# Reading the interface between a minibinder and the bleomycin resistance protein

A tyrosine sits on a strand of the bacterial bleomycin resistance protein, offering a binder both an aromatic ring to lean on and a hydroxyl for hydrogen bonding. Around it lie valines, a second tyrosine and several charged side chains.

The target sequence: MSQQEIVWNRMVPELTVTDFAASLNFYVEVLGFSIIIRREQPDFAYLALGDAQLMLEHYQDDGWNTAELIRPFGRGVNFQIEVDDIAPLVARLQAHGIPLYRPLRDNTYRVNDAEVCQRECLVQDPDGYLLRFSQYME

The starting 66-residue minibinder: SLSPEERAERESRKSLALKILRLVHPLLSDADPGIEINPEFLEGGRVRIRFGDQEIVVPLAIVERL

In silico complex, binder last:
Amino acid sequence: MSQQEIVWNRMVPELTVTDFAASLNFYVEVLGFSIIIRREQPDFAYLALGDAQLMLEHYQDDGWNTAELIRPFGRGVNFQIEVDDIAPLVARLQAHGIPLYRPLRDNTYRVNDAEVCQRECLVQDPDGYLLRFSQYME
Amino acid sequence: SLSPEERAERESRKSLALKILRLVHPLLSDADPGIEINPEFLEGGRVRIRFGDQEIVVPLAIVERL
């Protein structure tokens, strides 16, 4: 039993990816995820960004592919991920020349006598999986 | 100037406003930027939240956990 336990989410998406090294670099170096578990054969990673958790696994012909995988992957699905500060993430995406699916937008609302804001952007990963990043702020 | 108690109350109201936005924002559309969100506290520890043509009623305890 470790002194610092990882709290596993009850639901964790597992994404099949076609270029594991490129996808791992995208999630870790560009988006800022941390690697919690790394395994090979096939290449696999369990990743976390705050309380958001997901897995990447390298494509296998005999994997649990429900049908032929055709890009963009994850059609009809998007992953909504709240972060504390979206600006550094957007800056890294720009520095790597990665286009946004939807640009950074601030949406301001009044709740009684308070003005509060939801900031968001959308980006696709290397296989087309759609990620939506959100920040809630004053 | 605000007393310490008044500052704490103001910060509490802002914190609750952010939690309400977290709850309601998934129900909003891109066509409705800047609409007002109007919570009303009900008996039995519930809150009615109106926004545009819509409303939801949720336990306040759920909102407080956001």
């Amino acid at each position: 039993m470790s002194q610092q336990e990882i709290v596993w989410n009850r639901m964790v998406p597992e994404l099949t990816v076609t270029d594991f090294a490129a996808s791992l670099n995208f999630y870790v170096e560009v988006l800022g995820f941390s690697i919690i578990i790394r395994r090979e054969q096939p290449d696999f990673a369990y990743l976390a960004l705050g309380d958001a958790q997901l897995m990447l696994e390298h494509y296998q012909d005999d994997g649990w592919n429900t049908a032929e995988l055709i890009r963009p992957f994850g059609r009809g699905v998007n992953f909504q991920i709240e972060v504390d500060d979206i600006a550094p993430l957007v800056a890294r995406l720009q520095a790597h020349g990665i286009p946004l699916y939807r640009p950074l937008r601030d949406n301001t609302y009044r709740v009684n006598d308070a003005e509060v804001c939801q900031r968001e952007c959308l980006v696709q990963d290397p296989d087309g999986y759609l990620l939506r990043f959100s920040q809630y702020m004053e | 100037s605000l007393s310490p108690e008044e500052r704490a109350e103001r910060e509490s109201r802002k914190s609750l406003a952010l939690k309400i936005l977290r709850l309601v924002h998934p129900l909003l559309s891109d066509a409705d930027p800047g609409i007002e969100i109007n919570p009303e506290f009900l008996e039995g520890g519930r809150v009615r939240i109106r926004f545009g043509d819509q409303e939801i009623v949720v336990p306040l305890a759920i909102v407080e956990r956001l």

All structures and effects here come from comparing computer predictions, and none is measured.

That first tyrosine is Tyr109, and it meets the binder's first helix, the following loop and the first strand. Residues numbered 80 and above belong to the target, and all lower numbers to the binder. Each mutant is built on the best design so far, the working design, and compared with it.

## P33V and I35T

Would you expect P33V with I35T to improve, impair or maintain binding? It likely maintains it, so the working design stays.

In the loop, Val33 reaches target Asn107, where proline had no steady partner. Thr35, like the isoleucine before it, only grazes Tyr109 and Arg110.

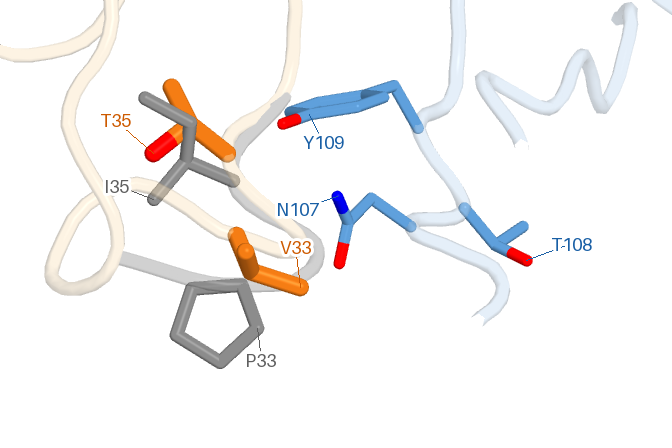
P33V and I35T near target Asn107 and Tyr109, with old side chains gray, new ones orange and target residues blue. The close-ups each come from a single predicted structure, whose polar contacts are dashed; the description keeps to bonds found in a majority of the models.

## L28M and I35T

Does binding survive L28M with I35T intact? Yes, it is predicted to stay about level, and neither is kept.

The flexible methionine rests on target Tyr109 as leucine did, one hydrophobic loop residue standing in for another. Thr35 again stays at the fringe.

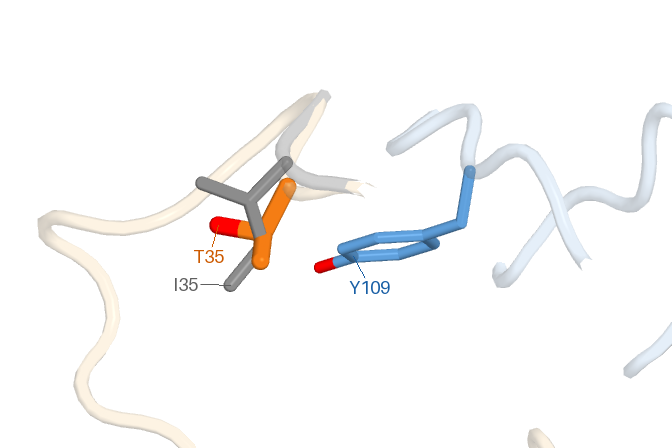
I35T beside target Tyr109.

## P33V and E36D

What do P33V and E36D do to the strength of the complex? They are predicted to weaken it greatly.

No reliable bound arrangement emerges. Glu36 only brushed target Arg110, and aspartate keeps its charge on a shorter arm, so the old contacts do not explain the loss.

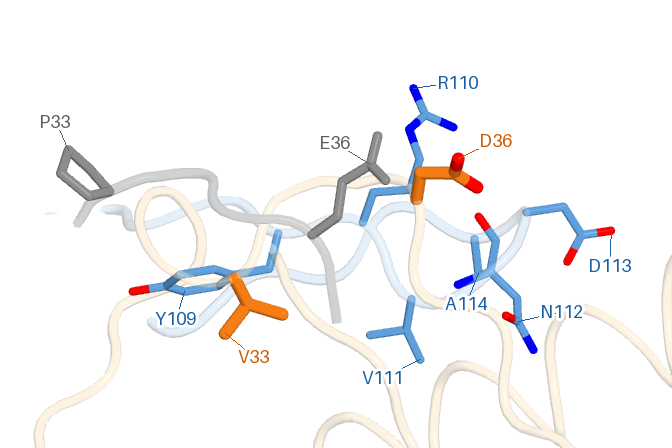
E36D and P33V, laid onto the earlier design's pose, near target Tyr109 to Ala114.

## R13K, A17V and E36D

Do R13K, A17V and E36D make the association less stable? Yes, the model expects a less stable one.

Again the binder's placement is uncertain. In the first helix, Arg13 had a salt bridge with target Asp113, and Ala17 sat against Val111. Lysine's different reach or valine's bulk could matter, as could Asp36.

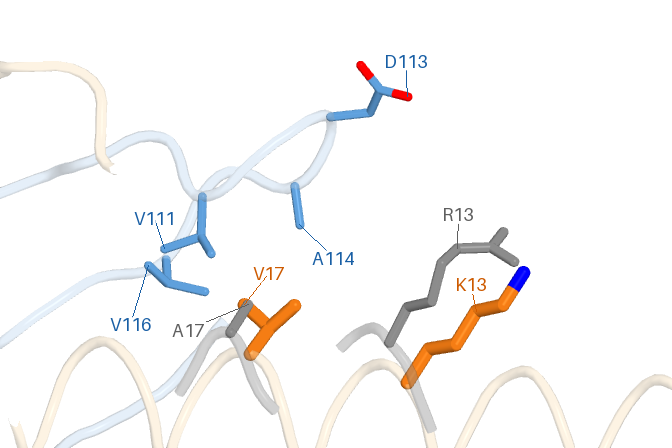
A17V and R13K with target Val111, Asp113 and Val116.

## L28M, P33V and P39V

Is the mutant with L28M, P33V and P39V going to bind worse? No, it is predicted to bind better, and becomes the working design.

Met28 stays on target Tyr109, and Val33 reaches Asn107. On the strand, Pro39 lay against Val111 and Asn112, whereas Val39 makes a backbone hydrogen bond to Asn112. Unlike proline, valine has a backbone NH to donate, which may help, though P39V is not tested alone.

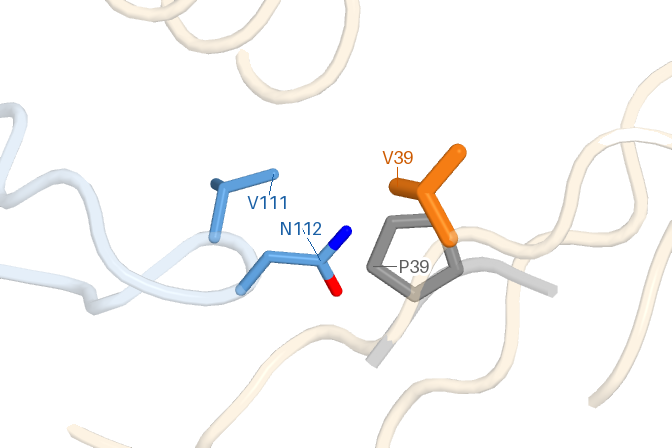
P39V beside target Val111 and Asn112.

## I35F and I37E

Is the I35F and I37E mutant worth pursuing? No, its predicted binding is far worse.

The model finds no convincing way to seat it. Ile37 covered target Tyr109 and Val111 while its backbone paired with Arg110 and Asn112. A charge against that hydrophobic patch is plausibly costly, although the bulky Phe35 may contribute.

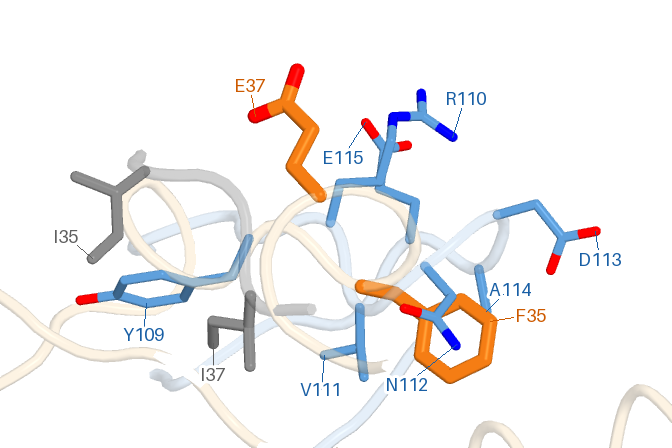
I37E and I35F, laid onto the earlier design's pose, along target Tyr109 to Glu115.

## L21F and P26I

Are L21F and P26I likely to help, hurt or preserve binding? They likely hurt it badly.

Leu21, in the first helix, fitted among target Tyr109, Val116, Cys117 and Tyr136. Phenylalanine trades Cys117 for Gln118, while His25 shifts its hydrogen bond from Gln118 to Tyr136 and Ile37 leaves Tyr109. The ring may be crowding its neighbors. Ile26 loses proline's faint contacts.

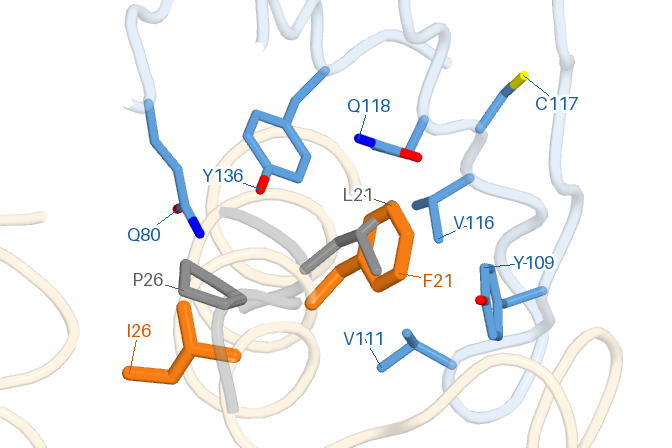
L21F and P26I with target Tyr109, Val116, Gln118 and Tyr136.

## I20V and I62E

Does binding come through I20V and I62E intact? Yes, and it is predicted to improve, so both join the working design.

The smaller Val20 still touches target Val111, and position 62, in the second helix, has no steady target contact before or after. Elsewhere, Lys14 gains a hydrogen bond to the Glu115 backbone, His25 gains one to Tyr136, and Glu36 forms a salt bridge with Arg110, while Asp30 loses Arg105. The benefit may be indirect, and neither replacement can claim it alone.

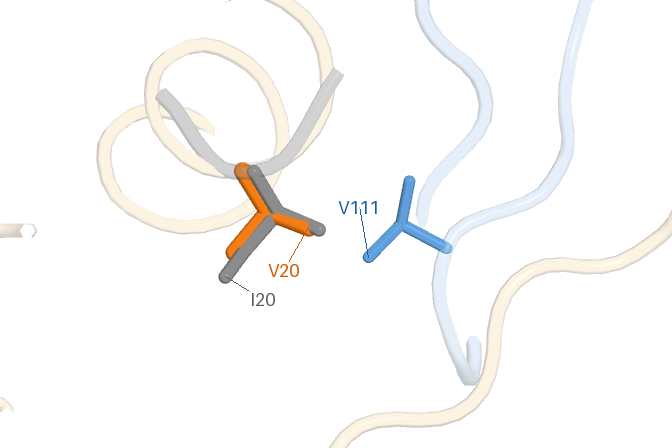
I20V against target Val111.

## K14R, H25L and I35L

How do K14R, H25L and I35L affect the strength of the complex? They weaken it in the prediction.

Arg14 repeats lysine's contacts, and Leu35 remains peripheral. Leu25 still lies against target Tyr109, Gln118 and Tyr136, but cannot make histidine's hydrogen bonds to Gln118 and Tyr136. Leaving those polar groups without this partner is a plausible cost.

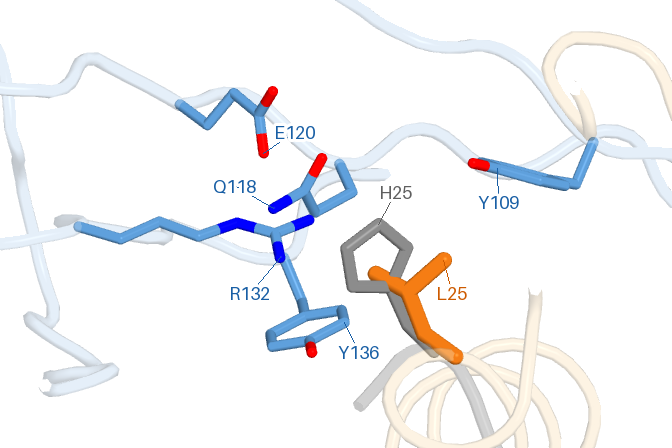
H25L among target Tyr109, Gln118 and Tyr136.

## H25I and I37V

Is the association less stable with H25I and I37V? Yes, the modelled association is less stable.

Ile25 also fills histidine's place without its hydrogen bonds. Val37 preserves the backbone pairing and the contact with target Val111, but is a carbon shorter and no longer reaches Tyr109. Either loss could count.

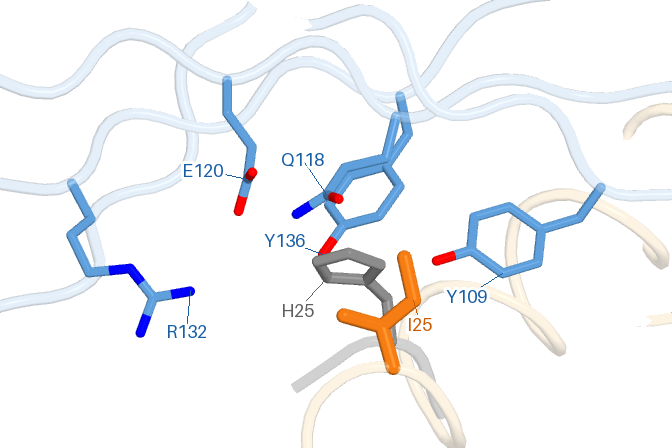
H25I with target Tyr109, Gln118 and Tyr136.

## A17S, D32N and I37W

Will the mutant with A17S, D32N and I37W bind worse? Yes, far worse by prediction.

Its position on the target is unresolved. Tryptophan may be too large for Ile37's place on Tyr109 and Val111, and serine brings a hydroxyl to where Ala17 met Val111 and Val116. The loop's Asp32 had only skimmed Tyr109.

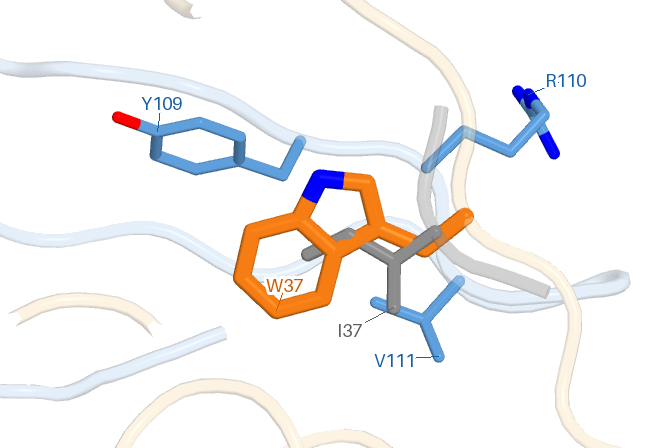
I37W by target Tyr109, Arg110 and Val111.

## L18M and H25I

Is L18M with H25I worth pursuing for binding? No, it is expected to bind worse.

Met18 keeps leucine's contacts from the first helix to target Val116, Tyr136 and Met137. Ile25 loses the hydrogen bonds and also its contact with Tyr136, adding to the suspicion that this position needs more than hydrophobic bulk.

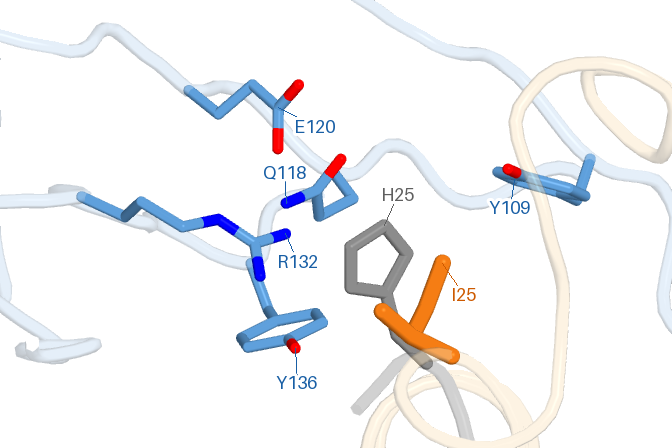
H25I near target Gln118 and Tyr136.

## L18F, H25N and P26E

Should L18F, H25N and P26E improve, impair or maintain binding? They likely impair it severely.

Phe18 trades target Tyr136 for Glu138. Asn25 hydrogen bonds to Tyr136 but loses Gln118 and the ring's packing, so polarity alone seems a poor substitute for histidine. Glu26 gains a salt bridge with Arg132, while Asp30 loses its bridge with Arg102.

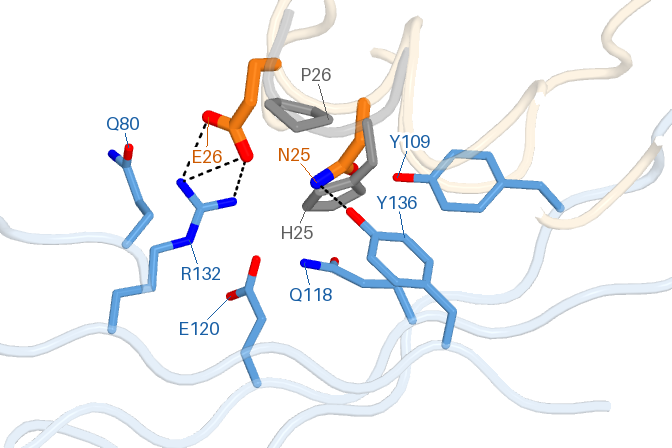
H25N and P26E with target Gln118, Arg132 and Tyr136.

## L18M and R22F

Does binding survive L18M and R22F? No, it is predicted to weaken sharply.

The helix's Arg22 paired its positive charge with target Glu82. Phenylalanine touches Glu82 and Tyr136 but offers the acid no countercharge, a likely penalty. Met18 also slips from Tyr136 toward Glu138, and His25 loses its hydrogen bond to Tyr136.

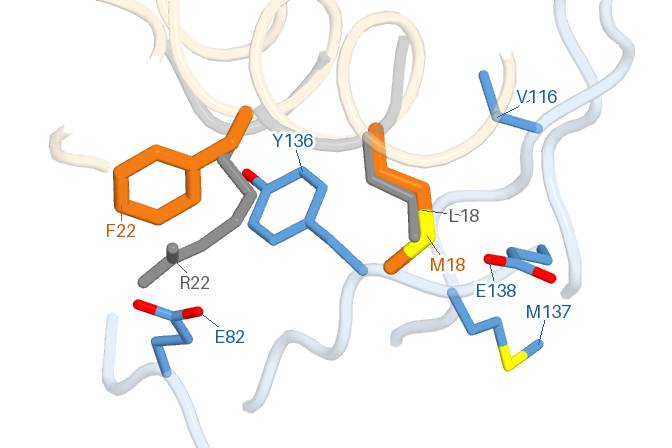
L18M and R22F with target Glu82, Tyr136 and Glu138.

## K14H, A17Y and H25T

What do K14H, A17Y and H25T do to the complex? The modelled complex gets weaker.

His14 loses lysine's hydrogen bond to the target Glu115 backbone. Tyr17 gains one to Asn112 but leaves Val116, and Val20 comes off Val111, perhaps pushed away by the ring. Thr25 bonds to Tyr136 but no longer reaches Gln118.

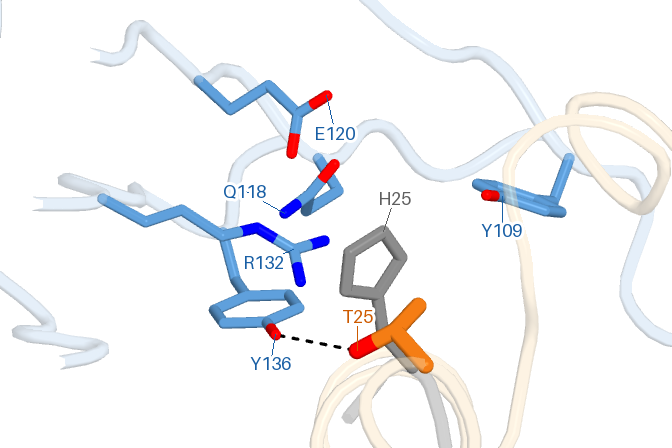
H25T among target Tyr109, Gln118 and Tyr136.

## P26R and E36Q

Do P26R and E36Q destabilize the association? No, computed stability is about the same, and the working design stays.

Arg26 only grazes target Gln80 and Glu82. The neutral Gln36 gives up the salt bridge with Arg110 but still rests against it, and hydrogen bonds to the Asn112 backbone. That bridge appears dispensable.

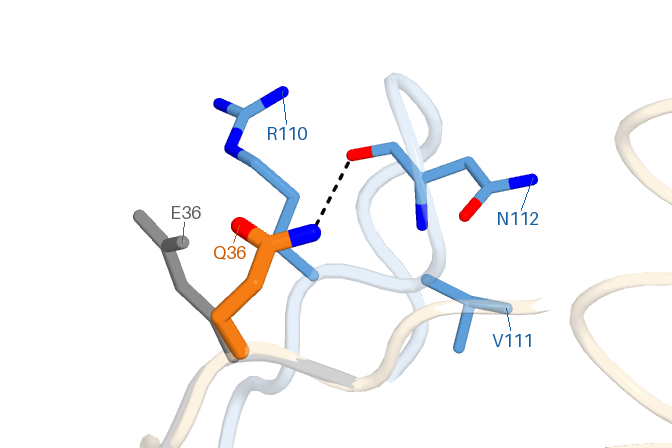
E36Q beside target Arg110 and Asn112.

## L18F and M28Q

Is the L18F and M28Q mutant going to bind worse? Yes, much worse, the model predicts.

Phe18 keeps leucine's partners and adds target Glu138, but Leu21 loses Val116 and Cys117, suggesting that the ring nudges the helix out of place. The polar Gln28 leaves Tyr109 for Arg132, which may also hurt.

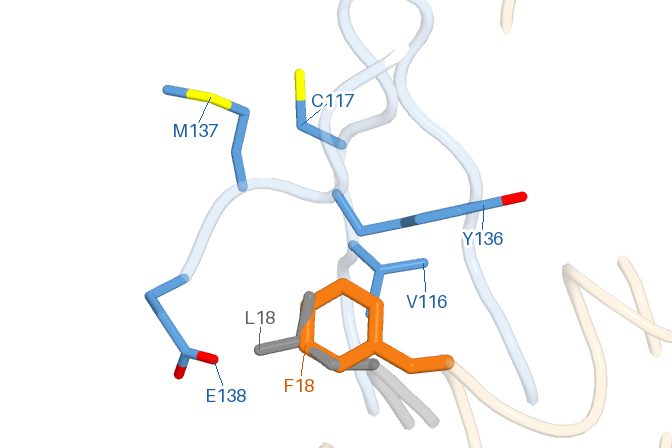
L18F with target Val116, Cys117, Tyr136 and Glu138.

## D30E, E36D and F41P

Is the mutant with D30E, E36D and F41P worth pursuing? Yes, it is predicted to bind better, and all three enter the working design.

The longer Glu30 keeps the salt bridge with target Arg102 and no longer sits close to Glu120, which may relieve repulsion. Asp36 gives up its bridge and only brushes Arg110. Position 41, on the strand, has no steady target contact either way. E36D appeared earlier in two poorer mutants, so its effect may depend on its surroundings.

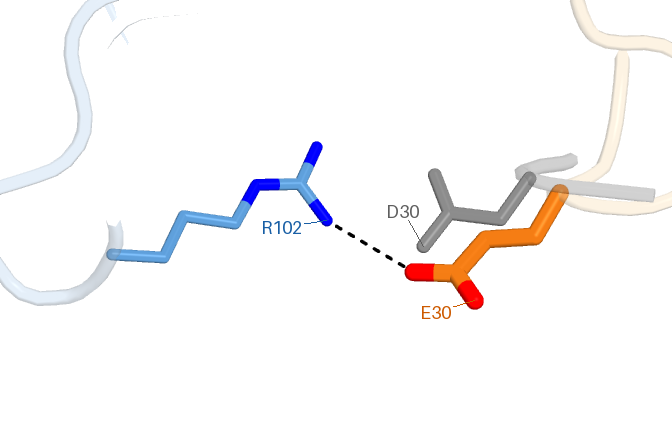
D30E facing target Arg102.

## A17V, L18I and E30V

Would you expect A17V, L18I and E30V to raise, lower or maintain affinity? They likely lower it a great deal.

Val30 cannot pair with target Arg102, the clearest loss. Val17 adds Ala114 and Ile18 keeps leucine's partners, but both branch close to the backbone and may sit less comfortably in a helix.

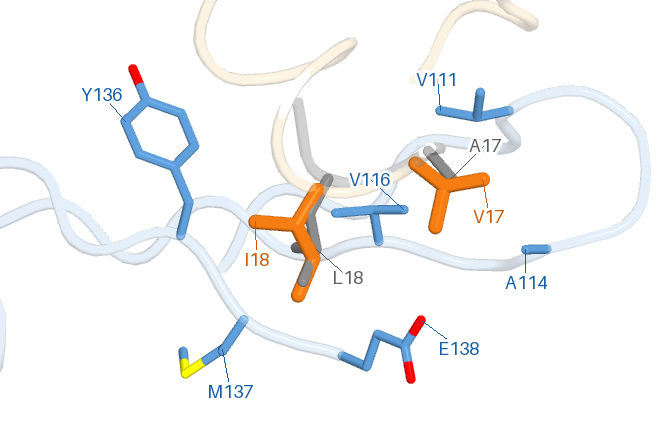
L18I and A17V with target Val111, Ala114, Val116 and Tyr136.

## What the target wants

The best design overall carries I20V, L28M, D30E, P33V, E36D, P39V, F41P and I62E. It is predicted to bind far better than the start, with a confidently modelled interface.

Its sequence: SLSPEERAERESRKSLALKVLRLVHPLMSEADVGIDINVEPLEGGRVRIRFGDQEIVVPLAEVERL

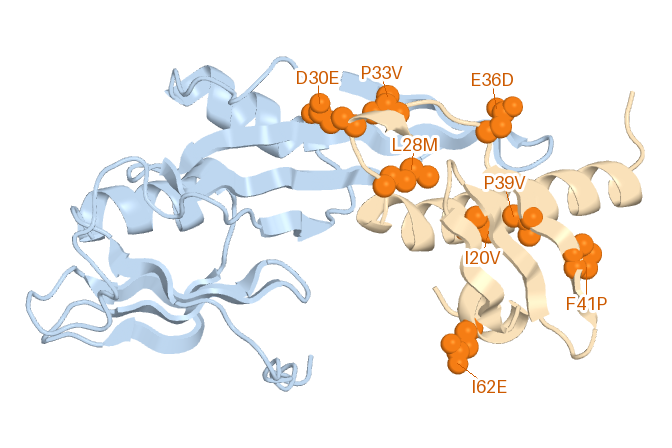
The final complex, with the target pale blue, the binder pale orange and side chains that differ from the start as orange spheres.

Because the replacements come in groups, each preference is an inference. The predictions favor a first helix that lays modest hydrophobic side chains across target Tyr109, Val111, Val116 and Tyr136: alanine at 17, leucine at 18 and 21, and valine at 20. At 25 they favor histidine, which combines packing with hydrogen bonds to Gln118 and Tyr136. Every mutant that replaces it fares worse.

In the loop and strand, they favor methionine or leucine at 28 on Tyr109, and isoleucine at 37 spanning Tyr109 and Val111, with the backbone at 37 and 39 free to hydrogen bond to the target. Around this core, the favored design matches Arg13 to target Asp113, Arg22 to Glu82 and Glu30 to Arg102.

The predictions argue against aromatic bulk at 17, 18, 21 or 37, a charge at 37, and removing the charge at 22 or 30.